A tyrosine on a target helix, contacted by both interface helices of the binder, marked the centre of this site. The target was an Xre family DNA-binding transcriptional regulator from Deinococcus, and the binder was a 71-residue minibinder. All structures and outcomes here were computed from predicted complexes, and none was measured.

Target sequence: MSYTHWKLASLLAERGFSAYALAKASGISQPNTIYRIAKPGHEPKRVDLPTLTAVLDGLRKLTGEDIQIADVLEYVPDLES

Starting binder: SNEELAELAESTLDNIIATGMAILDTLEKIIAAAGGKNSKLIRLFKRTEPIVDEIVSKAIDIVDEIKEALQ

This is the structural model for those sequences.
């Protein structure tokens, strides 16, 4: 079965940043969005593209790394032939 | 309606998060106003941040349970 896996919480933990730090760095007007998608074990049903951009921008600001979509979202295909 | 009650629960979560962030933001402003080197205030911020995270995490769980129960 194919699935997606949201990796934001683990990335934040690995880099030593809080959801608060990300909410501030991302500049999102509704921090509820950040706290929900940064909660450990949470798989969001929806992430708006402007929100994804803000999260990536915030992560790049906090880490100084070239963070890309693949760092926060994984797609695992069902390899059938 | 159950939809209105679910919206009330979500609005309450928004307020909890706003309050938690306000506490952290205030501590940051106090630390800055004190010169940025007061180790007692810095340690307080570092202790408060995970507490706010935990409160918000629990509040999310409760709100999600409320919304599920209303379906």
């Amino acid at each position: 079965m194919s699935y997606t896996h949201w990796k934001l919480a683990s990335l934040l933990a690995e880099r030593g940043f809080s959801a608060y730090a990300l909410a501030k760095a991302s500049g999102i007007s509704q921090p509820n969005t950040i706290y929900r998608i940064a909660k450990p074990g949470h798989e969001p049903k929806r992430v708006d593209l402007p929100t994804l951009t803000a999260v990536l921008d915030g992560l790049r600001k906090l880490t100084g790394e070239d963070i890309q979509i693949a760092d926060v979202l994984e797609y695992v295909p069902d390899l059938e032939s | 309606s159950n939809e209105e009650l679910a919206e009330l629960a979500e609005s309450t979560l928004d307020n909890i998060i706003a309050t938690g962030m306000a506490i952290l933001d205030t501590l940051e402003k106090i630390i800055a106003a004190a010169g940025g080197k007061n180790s007692k205030l810095i340690r307080l911020f570092k202790r408060t941040e995970p507490i706010v995270d935990e409160i918000v995490s629990k509040a999310i769980d409760i709100v999600d349970e409320i919304k599920e129960a209303l379906q």

That tyrosine, target Tyr35, lay against binder Ile17, Met21 and Val56. Target Tyr20 was surrounded by binder Met21, Leu24, Glu28, Phe45 and Glu49. Around these rings, the binder's acidic side chains paired with target Lys24, Arg36 and Lys39.

## Variant 1: E28K/D61A

E28K/D61A: predicted binding deteriorated versus the starting design, which remained the running best. Binder Lys28 still touched target Tyr20 but lacked the glutamate's hydrogen bond. Target Lys39 lost both its salt bridge to binder Asp61 and its hydrogen bond to binder Ser57. Removing acids beside a basic surface probably hurt, though either edit could have been responsible.

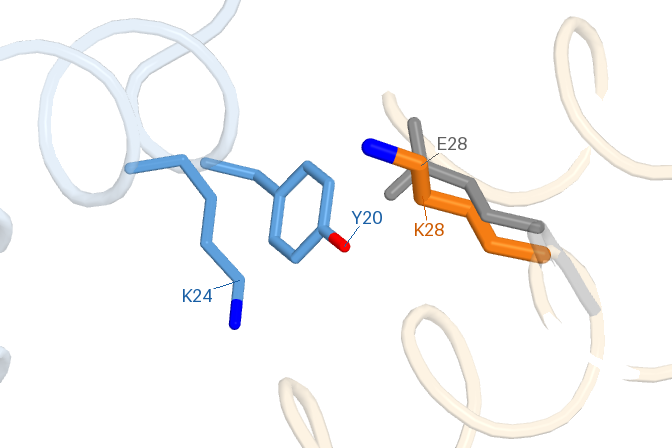
E28K beside target Tyr20 and Lys24, with the old side chain gray, the new one orange and target residues blue. Each close-up shows one of several predicted models, with close polar atoms joined by dashes; the text follows the consensus of the predictions, so the two can differ.

## Variant 2: L24V/D53N

Introduced into this binder, L24V/D53N was a setback for predicted binding. Binder Val24 still met target Tyr20, and Asn53, like the aspartate, only grazed the target. Elsewhere, binder Ile17, Phe45 and Ser57 lost contacts with target Pro31, Tyr20 and Lys39 respectively, suggesting a shift in the overall fit.

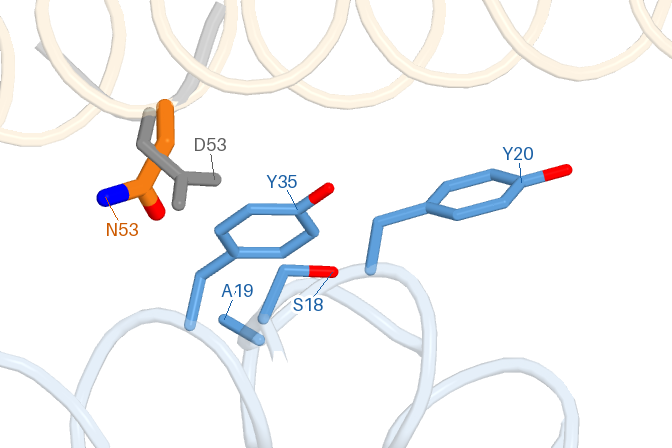
D53N with target Ser18, Ala19, Tyr20 and Tyr35.

## Variant 3: V56A

The binder with V56A was expected to bind about as avidly as the running best, and the edit was not kept. Alanine still reached target Tyr35, so the valine's extra methyl groups apparently added little.

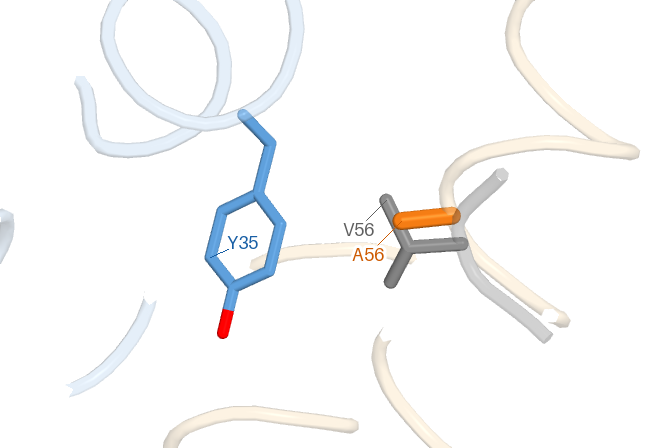
V56A beside target Tyr35.

## Variant 4: M21V/D64Y

With M21V/D64Y, the modelled binder held the target about as firmly, leaving the running best unchanged. The shorter Val21 retained target Pro31 and Tyr35 but no longer reached Tyr20, Ala23 or Lys24. Binder Tyr64 traded a salt bridge to target Arg36 for hydrogen bonding and packing with target His42. Arg36 instead engaged binder Leu13 and Asp14, so gains may have offset losses.

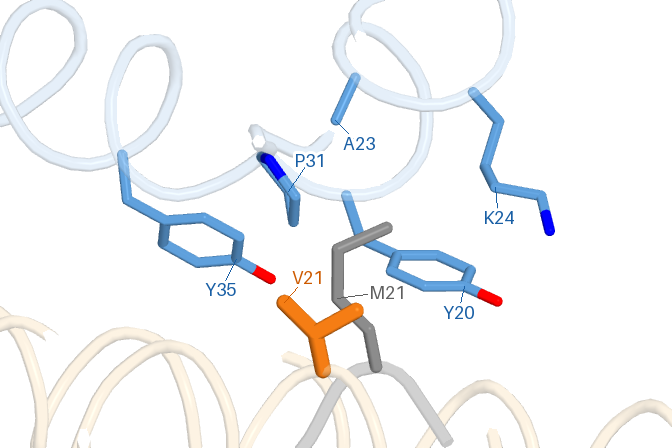
M21V with target Tyr20, Ala23, Lys24, Pro31 and Tyr35.

## Variant 5: D53E

D53E: predicted binding improved, making this the running best. Binder Asp53 had only brushed target Ser18, Ala19, Tyr20 and Tyr35, and Glu53 brushed all of these but Tyr20. Glutamate carries the same charge with a longer reach, but the contacts did not explain the gain.

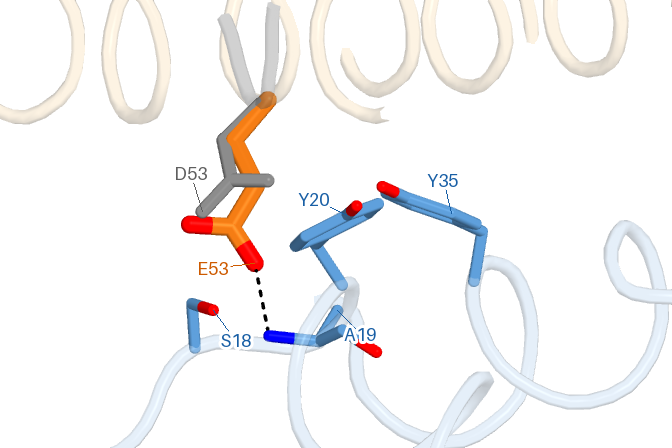
D53E with target Ser18, Ala19, Tyr20 and Tyr35.

## Variant 6: E49W/I60E

Introduced into the running best, E49W/I60E was a large setback for predicted binding. No reliable binding arrangement emerged, so the new contacts were unknown. Binder Glu49 had hydrogen-bonded to target Ser18, and binder Ile60 had rested against target Arg36 and Lys39. A bulky ring at the first position or lost hydrophobic packing at the second could have disrupted the fit.

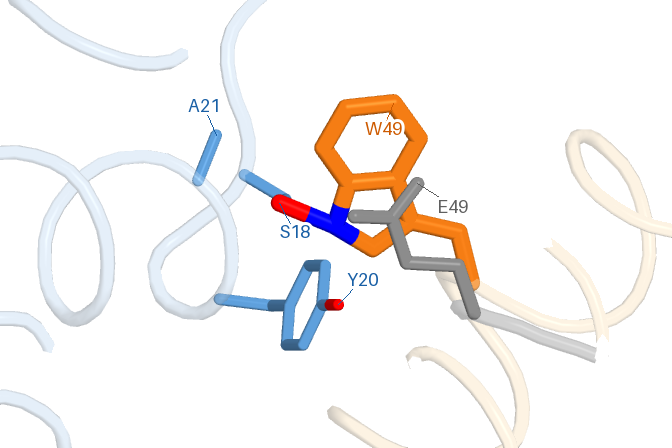
E49W near target Ser18, Tyr20 and Ala21.

## Variant 7: L13F/I60V

The binder with L13F/I60V was predicted to bind far less avidly than the running best, and it could not be placed reliably either. Binder Leu13 had only skimmed target Arg36, which binder Ile60 also contacted. Phenylalanine may have crowded that area, or valine may have left it underfilled.

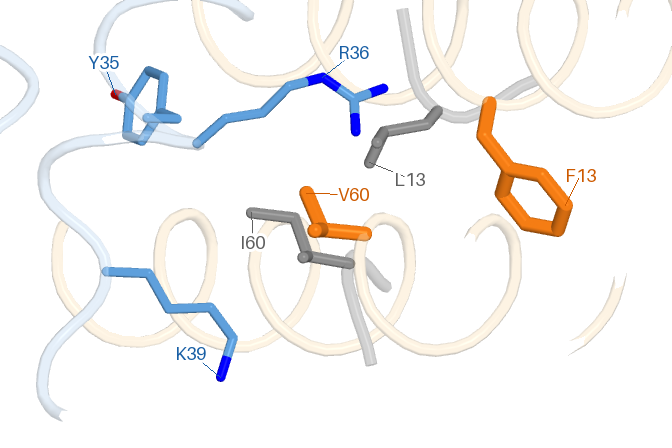
I60V and L13F near target Tyr35, Arg36 and Lys39.

## Variant 8: M21Q/V56F

With M21Q/V56F, the modelled binder held the target less firmly. Its Gln21 kept target Pro31 and Tyr35 but gave up Tyr20, Ala23 and Lys24, while its Phe56 stayed on Tyr35. New hydrogen bonds from binder Asp25 and Glu53 to target Tyr20 evidently did not compensate. A polar amide between the tyrosines, or excess bulk at binder position 56, may have been the cost.

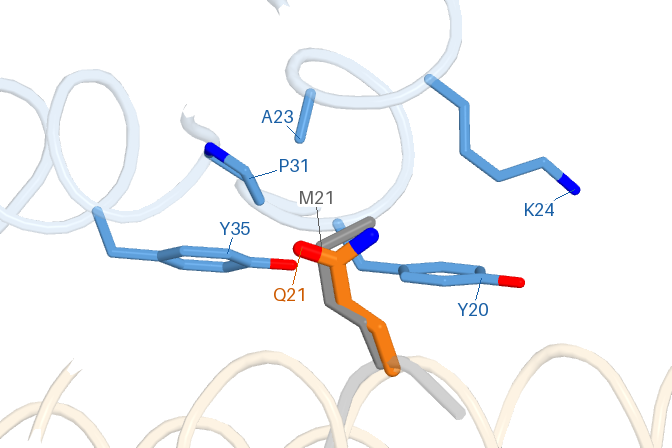
M21Q with target Tyr20, Ala23, Lys24, Pro31 and Tyr35.

## Variant 9: E53Y/S57I

E53Y/S57I: computed binding deteriorated versus the running best. Binder Tyr53 settled against target Ala19 and Tyr35, and binder Ile57 replaced a hydrogen bond to target Lys39 with packing. Binder Met21 lost touch with target Lys24. The added nonpolar contact may not have repaid the loss of charge and polarity.

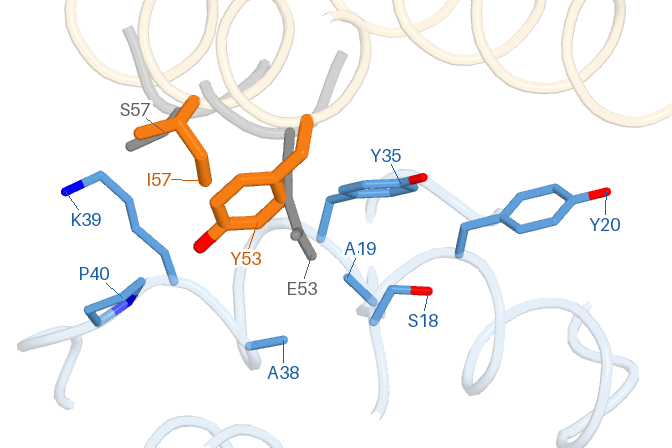
E53Y and S57I with nearby target residues, including Ala19, Tyr35 and Lys39.

## Variant 10: E10D/D61E

Introduced into the running best, E10D/D61E was a large setback for predicted binding. Binder Asp10 and Glu61 preserved the salt bridges to target Arg36 and Lys39 respectively, although binder Ser57 lost its hydrogen bond to Lys39. The contacts did not account for so large a drop.

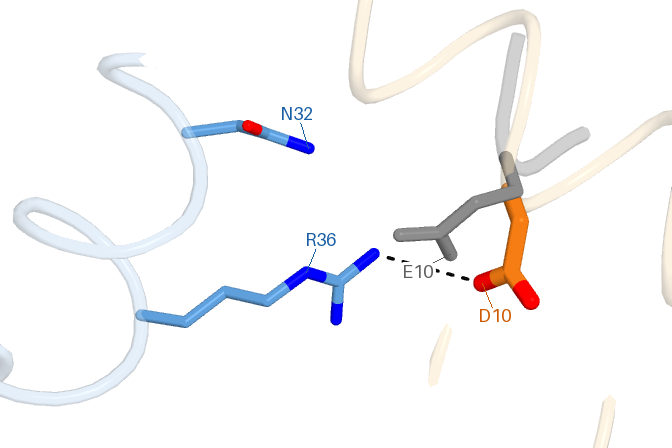
E10D beside target Asn32 and Arg36.

## Variant 11: K29A/S57Q

The binder with K29A/S57Q was expected to bind more avidly and became the running best. Its Gln57 lay against target Lys39 in place of the serine's hydrogen bond. Binder Ile60 gained contact with target Tyr35, while binder Glu28 lost a salt bridge to target Lys24. Binder position 29 made no lasting contact before or after, though removing a positive charge may have suited this basic site. Neither edit was tested alone.

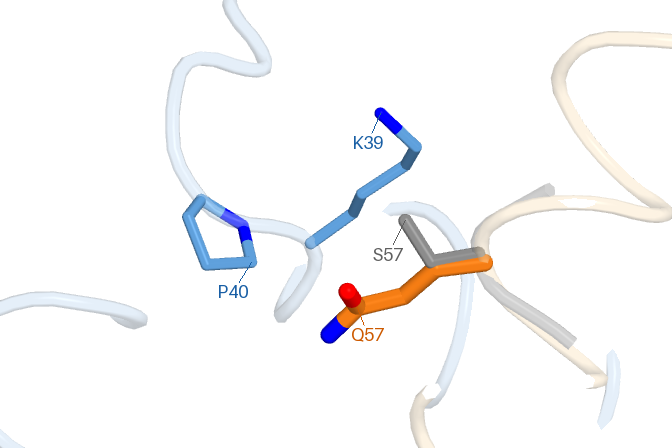
S57Q beside target Lys39 and Pro40.

## Variant 12: V56I

With V56I, the modelled binder held the target about as firmly, and the running best stood. Isoleucine leaned on target Tyr35 as valine and alanine had, suggesting tolerance for aliphatic side chains of different sizes.

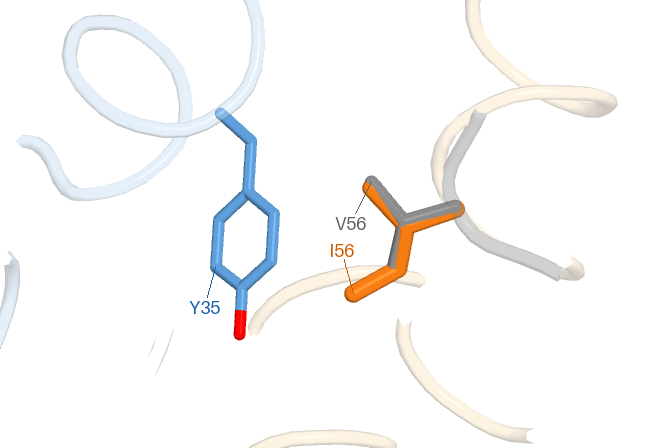
V56I beside target Tyr35.

## Variant 13: E10H

E10H: predicted binding deteriorated versus the running best. Binder Glu10 had formed a salt bridge with target Arg36 and a hydrogen bond with target Asn32, whereas His10 made no persistent contact. Binder Asp14 also lost its bond to Asn32. A mostly neutral ring was probably a poor substitute for a carboxylate facing arginine.

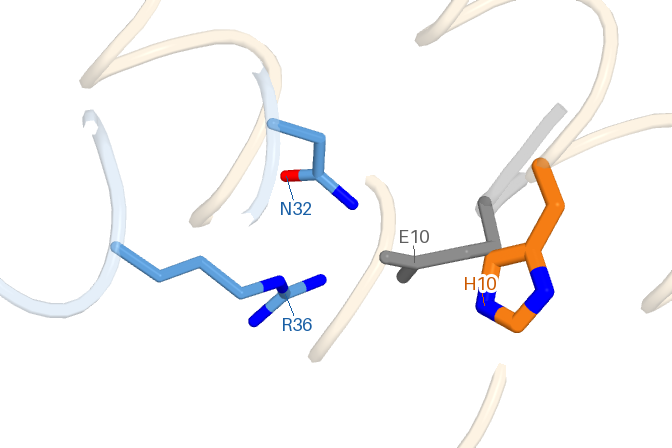
E10H near target Asn32 and Arg36.

## Variant 14: D14S/E28P

Introduced into the running best, D14S/E28P was a setback for computed binding. Binder Ser14 still hydrogen-bonded to target Asn32, but binder Glu10 no longer did. Binder Pro28 lost the glutamate's hydrogen bond and packing with target Tyr20. Lacking a backbone amide hydrogen, proline may also have strained the binder's first helix.

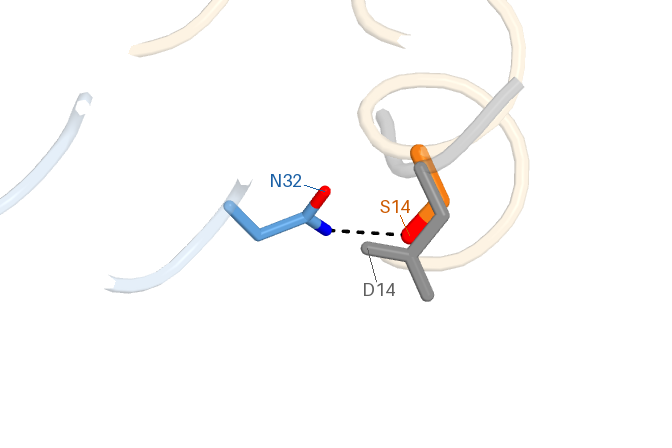
D14S beside target Asn32.

## Variant 15: I30L/V56I

The binder with I30L/V56I was predicted to bind more avidly, and both edits were carried forward. Its Ile56 stayed against target Tyr35, and its position 30 had no lasting target contact in either form. Since V56I alone had been neutral, the gain pointed to Leu30, by itself or together with Ile56. The contacts did not show why, though packing within the binder was one possibility.

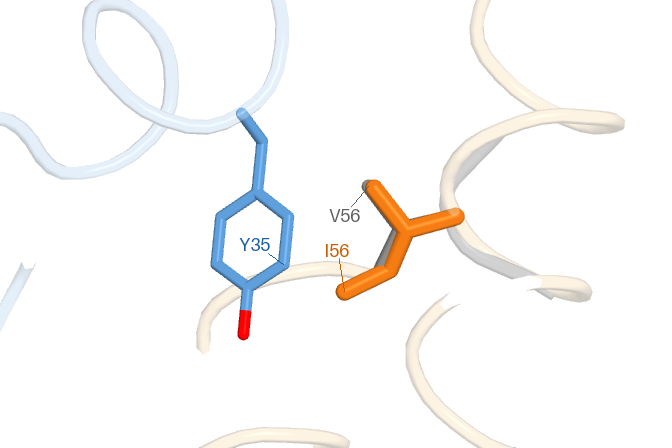
V56I with target Tyr35.

## Variant 16: A34S/N38S

With A34S/N38S, the modelled binder held the target about as firmly, and the edits were not kept. Binder positions 34, in the first helix, and 38, in the following loop, made no regular contact with the target before or after, consistent with the neutral result.

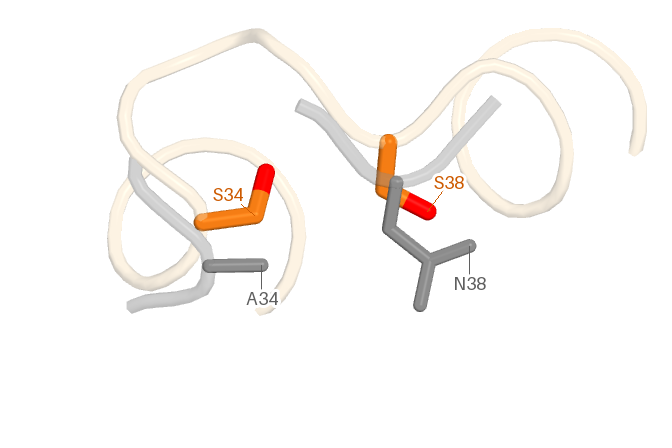
A34S and N38S, with no target residue close enough to be drawn.

## The final design

The overall best was variant 15, carrying K29A/I30L/D53E/V56I/S57Q. Its predicted binding was far better than that of the start, and its interface was modelled with confidence. In this complex, binder Glu53 hydrogen-bonded to the backbone of target Ala19.

Final binder: SNEELAELAESTLDNIIATGMAILDTLEALIAAAGGKNSKLIRLFKRTEPIVEEIIQKAIDIVDEIKEALQ

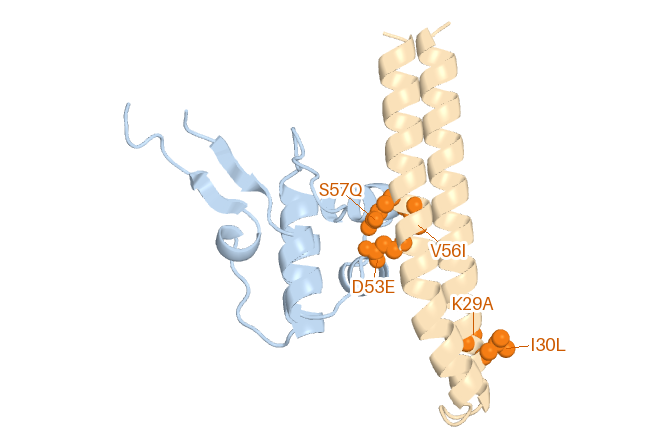
The final complex, with the target pale blue, the binder pale orange and side chains that differ from the start as orange spheres.

## What the predictions favored

The predictions favored hydrophobic cover for the target's tyrosines: binder Ile17, Met21, Ile56 and Ile60 on Tyr35, and binder Met21, Leu24 and Phe45 on Tyr20. Binder position 56 accepted alanine, valine or isoleucine.

Around that core they favored acids, with binder Glu10 and Asp64 facing target Arg36, binder Asp25 facing target Lys24, and binder Asp61, supported by Gln57, facing target Lys39. Binder Asp14, Glu28 and Glu49 supplied hydrogen bonds to target Asn32, Tyr20 and Ser18 respectively. Single edits supported glutamate over histidine at binder position 10 and over aspartate at 53.

The other cautions came from paired edits and were less certain. On the binder, the predictions argued against replacing Ile60, adding large rings at 13, 49, 53 or 56, putting proline in the first helix, or removing the acids at 28 and 61. Even swapping the acid lengths at 10 and 61, with charge preserved, was strongly disfavored.